# Mutating a nanobody against a cyanobacterial nucleotidyl transferase domain

An aspartate on a loop of the target, with other aspartates close by, marks the most distinctive part of this site: an acidic patch beside a strip of hydrophobic side chains. The target is a polymerase nucleotidyl transferase domain-containing protein from Cyanobacteriota, and the binder is a nanobody of 126 residues.

Target sequence: MEGSCPPTTSTVAAIRRRKRDQRIVLLRQQASALLMDHPNAHLWLFGSWARGDWDAFSDVDLLAIAPSRGEANRLAEAVLEAGMADDVLALSDQEWQERRTGDDPYWRAIGRDALRLSQP

Starting nanobody: QVQLVESGGGLVQAGGSLRLSCAASGRTSLLKAMGWFRQAQGKEREFVATISLRDGITYYTNSVKGRFTISRDDATNTVYLQMNSLKPEDTAIYYCAAAYSRYFLYRPSEIDVNYWGQGTQVTVSS

Predicted starting complex, target first:
């Protein structure tokens, strides 16, 4: 019995949203576990997964944010060693805030699209 | 953590050549890119050249294209900057930079740099 139809464009969009949401849930669980060893640090998702225009080959891109650059670099190393992300940008809290609100269109777009993976 | 140590700076006459080296040590296997920035007296630090540690693709600022070559030796975790046809305006402190993100290659900016070297002075006399 042949019961399936090809997906429509709106059905494809719904499947894509569900896959993205499932990926984000997984990333939040991984972030919670990883951040137990990194007090006052945070992880943010950016790039195509955060924007929603991802494909099967898209990298997982994370921002590692902490009170200092040194602490952010340590978190970035841990993220990469755990295999959680393909690329990691490491910034201090102040650097992240400055980039989100500054004049660089690239960083302003990241700041608008980035999704927090850590509590609160 | 990663440490970067530059060497090879010095004084050279215009038209001359220098080769800078940057040795990376520590937990270097996670690095995605390395490169060189420079800072002339009274100016902001500027991008010079970058290299991908995965595939070796290189990028250069316009003012050094055709004169400078960035290269690497994977066996020793060392990156080089061969500087030919040097001009007085190339006078600067040259800094090695290393990054965990491939975005460093596409938009080389100080904020993308995870580790810096101490800098080595290059002075080009007329």

Numbering is sequential along each chain, without an antibody numbering scheme. All structures here are computed, and every verdict on binding is a prediction from a modeled interface score, with nothing measured.

That aspartate is target Asp87. Around it, the binder's CDR3 loop meets the acidic patch, the strand carrying target Leu89 and Leu91, and the helices bearing target Asn73 and Tyr106. CDR1 rests against target Glu77, Leu80 and Glu81. Each candidate is compared with its parent, the best design so far.

## R107M

R107M, in CDR3, is inferior to the starting design by the score. Binder Arg107 forms a salt bridge with target Asp104 and lies against target Tyr106. Methionine is long and flexible but uncharged, and it keeps neither contact. The parent stays.

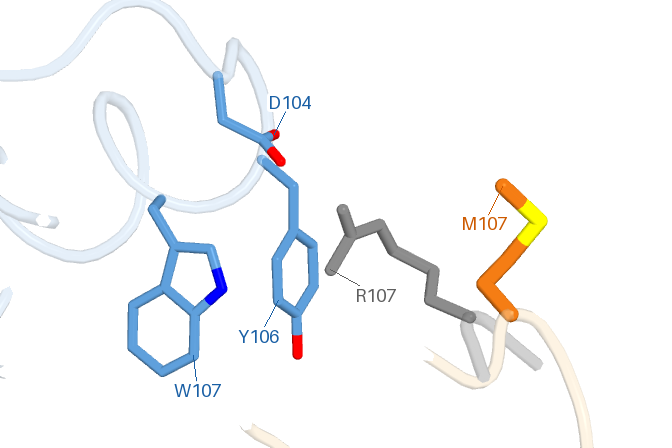
R107M with target Asp104, Tyr106 and Trp107; in all close-ups the old side chain is gray, the new one orange and the target's residues blue. These views use one predicted model apiece and draw its polar contacts as dashes; the text follows the consensus of the predictions, so the two can differ.

## R102S

The score puts R102S about level with the parent, so it is not adopted. Binder Arg102, in CDR3, makes salt bridges with target Asp59 and Asp87. Serine gives these up but keeps the backbone hydrogen bond to Asp87 and adds one from its side chain. Binder Lys32 also pairs with Asp87, which may offset the loss.

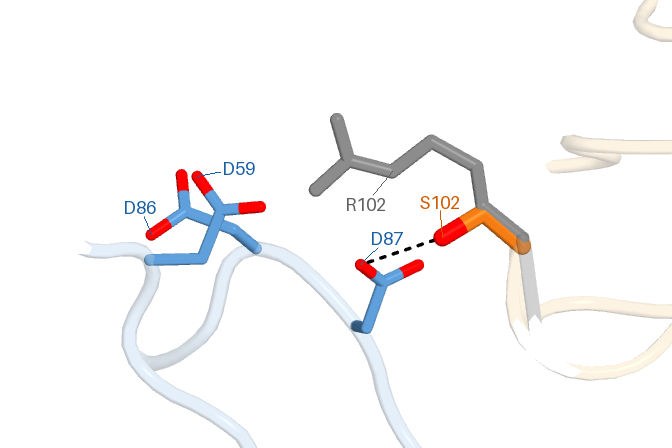
R102S with target Asp59, Asp86 and Asp87.

## N114T

With N114T, the candidate is inferior by the score and is dropped. Binder Asn114, late in CDR3, hydrogen-bonds to target Asn73 through both backbone and side chain, whereas threonine only rests against it. A new backbone bond between binder Tyr100 and target Val88 apparently cannot make up the difference.

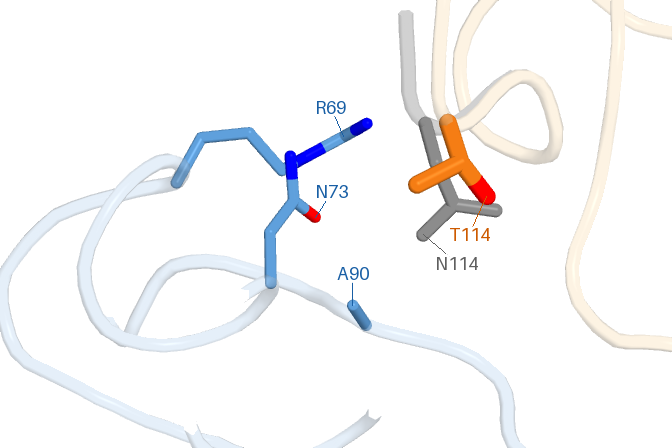
N114T with target Arg69, Asn73 and Ala90.

## R107I

R107I also scores as inferior to the parent. The shorter, branched isoleucine holds no lasting contact where arginine reaches target Asp104 and Tyr106. A hydrophobic side chain seems a poor substitute for one combining reach and charge.

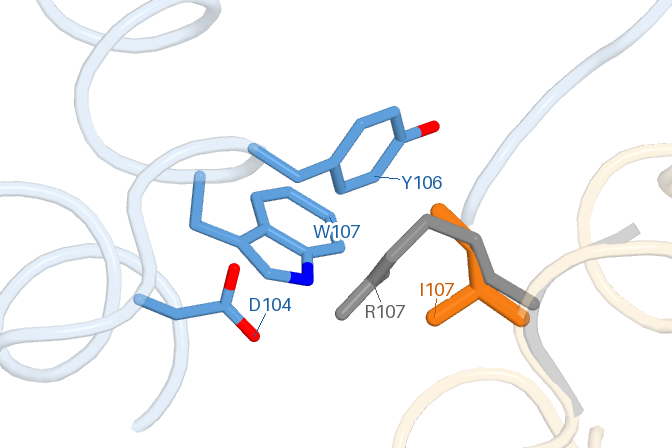
R107I with target Asp104, Tyr106 and Trp107.

## Y103K

Y103K is superior by the score and becomes the parent. Binder Tyr103, in CDR3, lies against target Phe46 and Asp61 and hydrogen-bonds to the latter. Lysine keeps the Phe46 contact and forms salt bridges with target Asp61 and Asp87, while binder Arg102 loses its own bridge to Asp87. Lysine probably suits this spot because it offers a hydrocarbon stem to the ring and a positive tip to the acids.

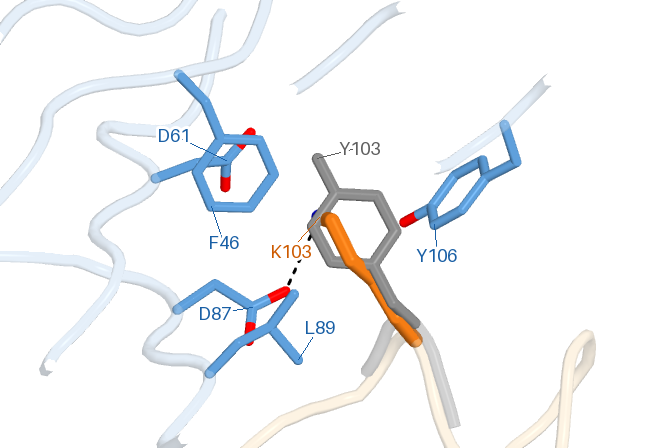
Y103K with target Phe46, Asp61, Asp87, Leu89 and Tyr106.

## S101F and I111E

Together, the CDR3 mutations S101F and I111E are far inferior by the score, and both are discarded. Phenylalanine trades binder Ser101's hydrogen bond to target Asp87 for packing against target Phe46, Asp87, Val88 and Leu89. Binder Ile111 touches target Leu91, Glu95, Arg99 and Trp107; glutamate retains only Arg99 of these, adding a salt bridge to it.

Binder Lys103 also loses target Phe46, and binder Arg107 loses target Asp104. Crowding at one position or misplaced charge at the other could be responsible, but the pair does not separate them.

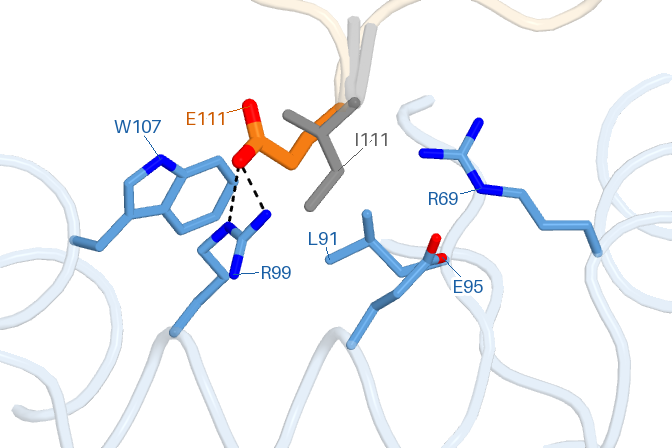
I111E with target Arg69, Leu91, Glu95, Arg99 and Trp107.

## Y100K

By the score, Y100K is far inferior, and the parent stands. Binder Tyr100, in CDR3, covers target Ala76, Glu77 and Leu80 and hydrogen-bonds to Glu77. With lysine, the model cannot place the binder reliably, so the new contacts are unknown. Positive charge near a glutamate seems to be no replacement for the broad ring.

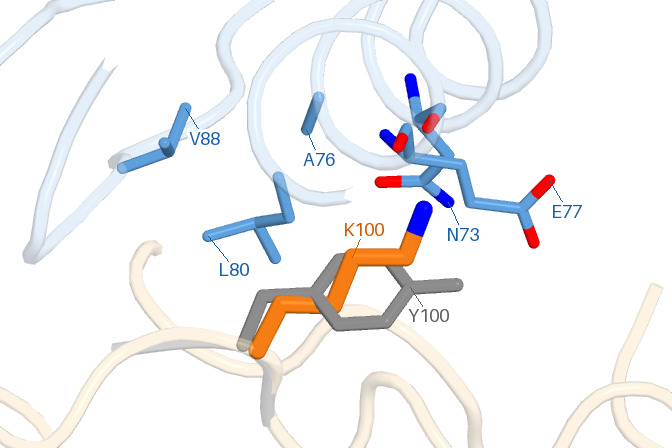
Y100K laid onto the earlier design's pose, with target Asn73, Ala76, Glu77, Leu80 and Val88.

## K32Q and Y100G

Combining K32Q with Y100G gives a far inferior score, and neither is kept. Again no dependable binding arrangement emerges. In the parent, CDR1's Lys32 only grazes target Leu80 and Asp86, while binder Tyr100 sits firmly on the Glu77 helix. Removing the ring is the likelier cause, given Y100K, though K32Q is not tested alone.

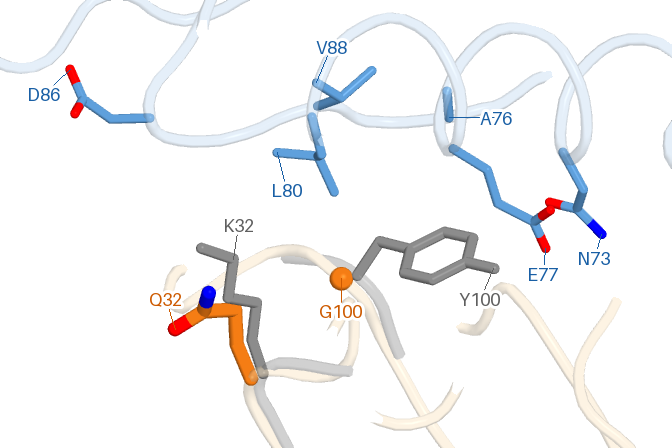
Y100G and K32Q with target Asn73, Ala76, Glu77, Leu80, Asp86 and Val88.

## I111L

I111L leaves the candidate inferior to the parent by the score. Leucine preserves the backbone hydrogen bond to target Arg69 and the packing on target Leu91, Glu95 and Arg99, but misses target Trp107. The two side chains are isomers, so the position of the branch appears to matter.

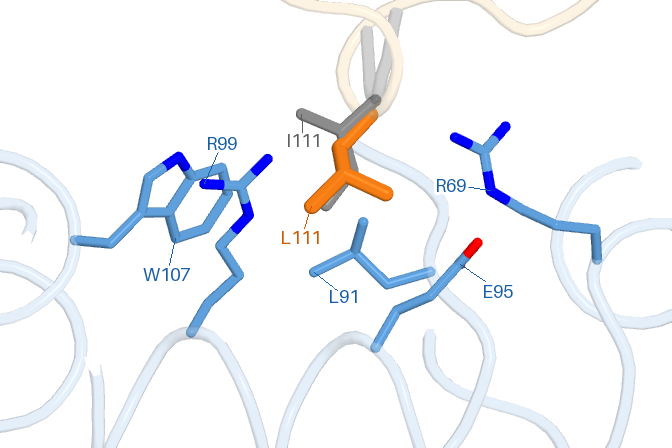
I111L with target Arg69, Leu91, Glu95, Arg99 and Trp107.

## I111F

The score likewise ranks I111F as inferior, and isoleucine stays. Phenylalanine touches target Leu91, Glu95 and Arg99 but loses both target Trp107 and the backbone bond to target Arg69. The larger ring may push the loop out of position.

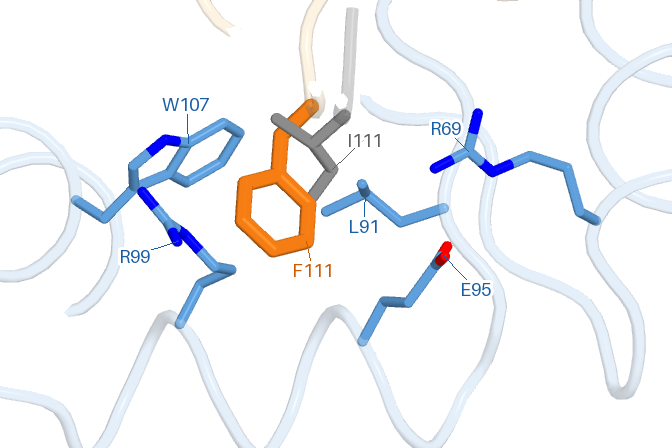
I111F with target Arg69, Leu91, Glu95, Arg99 and Trp107.

## L30I

L30I, in CDR1, is far inferior by the score and is set aside. Both leucine and isoleucine pack against target Glu77 and Leu80, so the contacts do not explain the drop. Branching nearer the backbone might disturb the loop, but that is conjecture.

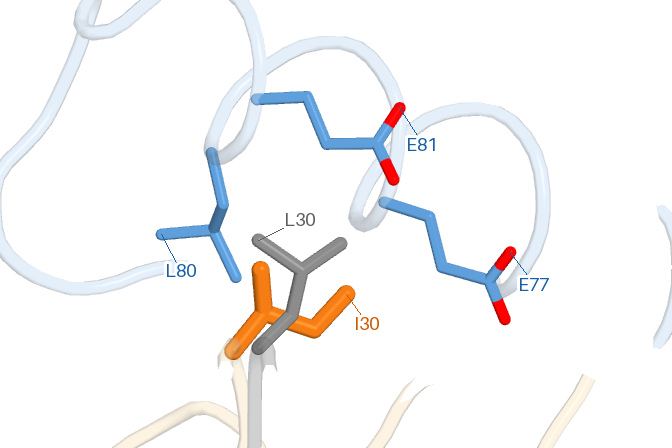
L30I with target Glu77, Leu80 and Glu81.

## Y115H

Y115H scores about the same as the parent, which is retained. Binder Tyr115, at the end of CDR3, hydrogen-bonds to target Glu77, which the shorter histidine only brushes. This bond seems to contribute little.

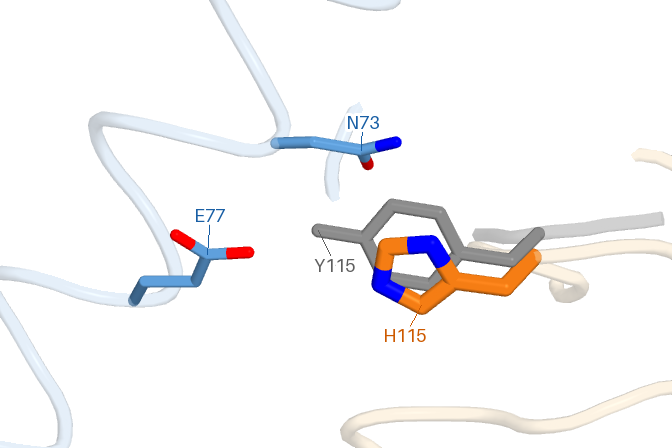
Y115H with target Asn73 and Glu77.

## R107V

For R107V the score is far inferior, so arginine remains. Valine loses target Asp104 and Tyr106, and a restored salt bridge between binder Arg102 and target Asp87 does not rescue it. Like methionine and isoleucine, it lacks arginine's charge and reach, a plausible common explanation.

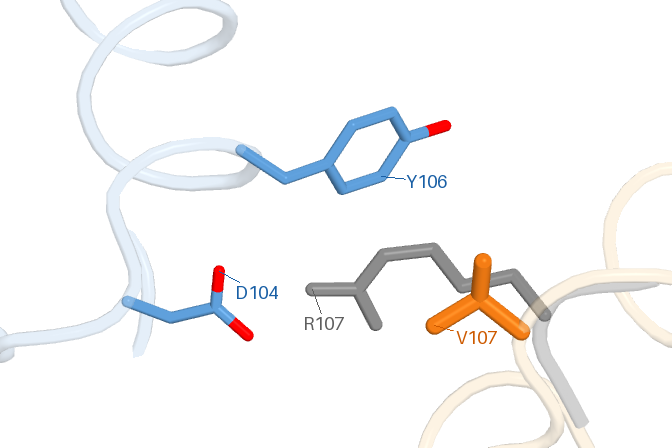
R107V with target Asp104 and Tyr106.

## R102S and I111A

R102S paired with I111A is inferior by the score and is not carried forward. Serine again loses the bridge to target Asp59 and hydrogen-bonds to target Asp87, which binder Lys32 also engages. Alanine still touches target Arg99 and Trp107 but loses target Leu91, Glu95 and the backbone bond to Arg69. Because R102S alone makes little difference, I111A is the likelier cause, although that comparison uses an earlier parent.

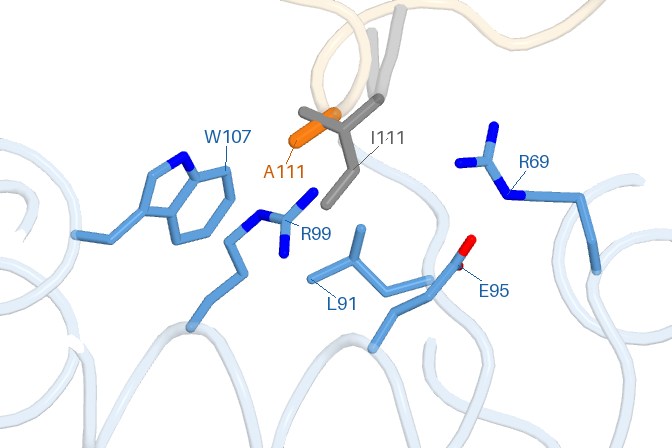
I111A with target Arg69, Leu91, Glu95, Arg99 and Trp107.

## V113Y

V113Y is roughly equal to the parent by the score and is not kept. This CDR3 position binds target Arg69 through its backbone, which tyrosine does as well as valine. New contacts from binder Tyr100 to target Val88 and from binder Lys103 to target Asp61 bring no clear benefit.

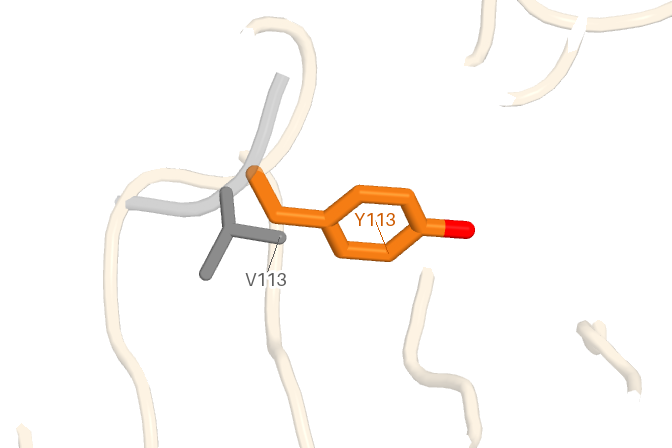
V113Y, with no target residue close enough to be drawn.

## E110P

The score is essentially unchanged by E110P, and the parent stays. Glutamate and proline both make only glancing contact with target Arg69. This CDR3 position appears to tolerate a stiffer backbone and the loss of its charge.

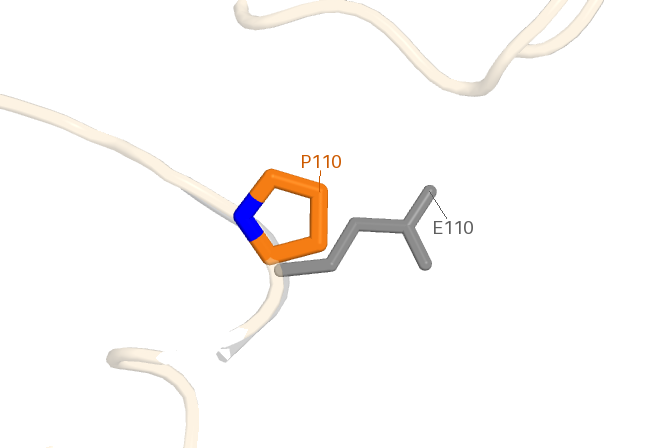
E110P, with no target residue close enough to be drawn.

## D112Y

D112Y yields a candidate superior by the score, and it is the new parent. Binder Asp112, in CDR3, hardly reaches target Leu89 and Trp107, whereas tyrosine packs against both. An aromatic ring probably suits this hydrophobic surface better than a short carboxylate that prefers water. The gain comes even though binder Tyr115 loses its bond to target Glu77.

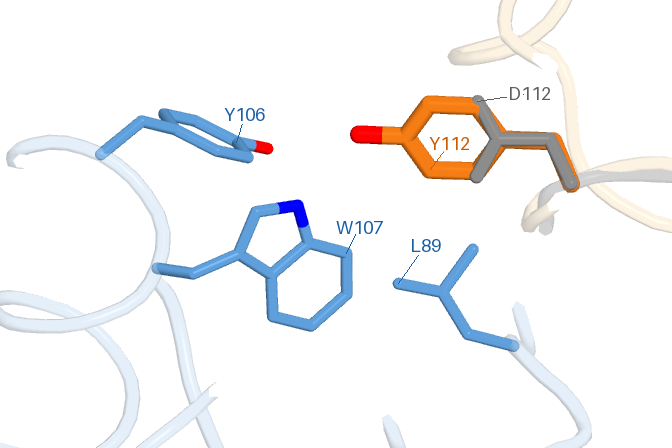
D112Y with target Leu89, Tyr106 and Trp107.

## S52N and S101D

The pair S52N and S101D is superior by the score, and both are carried forward. Position 52, in CDR2, makes no persistent target contact with either side chain. At position 101, aspartate replaces serine's hydrogen bond to target Asp87 with packing on target Asp87 and Val88, bringing two negative charges close together.

Binder Arg102 regains its bridge to target Asp87, and binder Tyr115 its bond to target Glu77. Meanwhile binder Lys103 loses Asp87, and binder Tyr112 loses target Trp107. The rearrangement may outweigh the repulsion, but the contacts give no clear explanation and neither mutation can be credited alone.

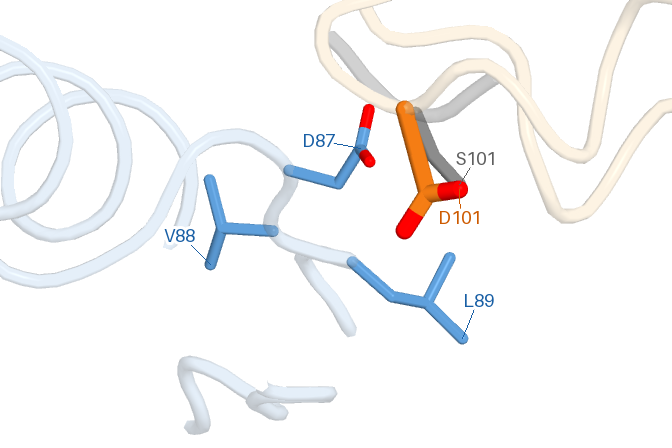
S101D with target Asp87, Val88 and Leu89.

## The final design

The best design overall carries S52N, S101D, Y103K and D112Y. It is far superior to the start by the score, and its interface is modeled with confidence.

Final nanobody: QVQLVESGGGLVQAGGSLRLSCAASGRTSLLKAMGWFRQAQGKEREFVATINLRDGITYYTNSVKGRFTISRDDATNTVYLQMNSLKPEDTAIYYCAAAYDRKFLYRPSEIYVNYWGQGTQVTVSS

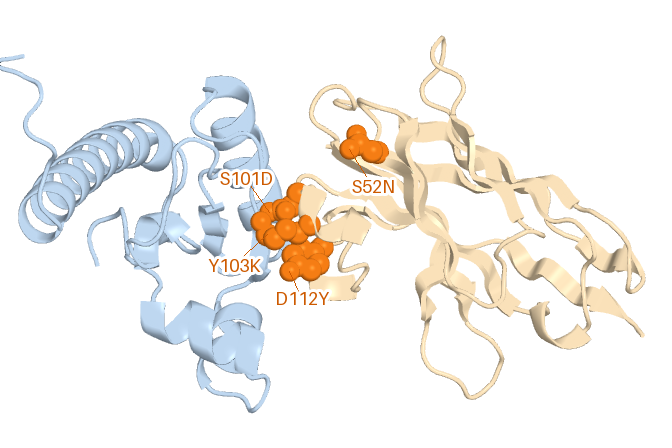
The whole final complex, with the target pale blue, the binder pale orange and the side chains that differ from the start as orange spheres.

## What this target wants from a binder

The predictions favor lysine at binder position 103, spanning target Phe46 and Asp61, and tyrosine at 112, which finally packs on target Leu89 and hydrogen-bonds to target Tyr106. Along the target helix from Asn73 to Glu81, they favor the original Tyr100, Leu30 and Asn114, supplying a broad ring, a particular aliphatic shape and a hydrogen-bonding amide.

Isoleucine is preferred at binder position 111, where it reaches both target Leu91 and Trp107. Arginine is preferred at 107, although in the final model it keeps only its contact with target Tyr106. Binder Asn52 and Asp101 are supported only as a pair, while positions 102, 110, 113 and 115 each tolerate the single replacement tried.

The predictions argue against removing the ring at 100, placing aliphatic side chains at 107, or assuming that leucine and isoleucine are interchangeable at 30 and 111. Positive charge is not favored everywhere on this acidic surface: lysine improves predicted binding at 103 and sharply weakens it at 100.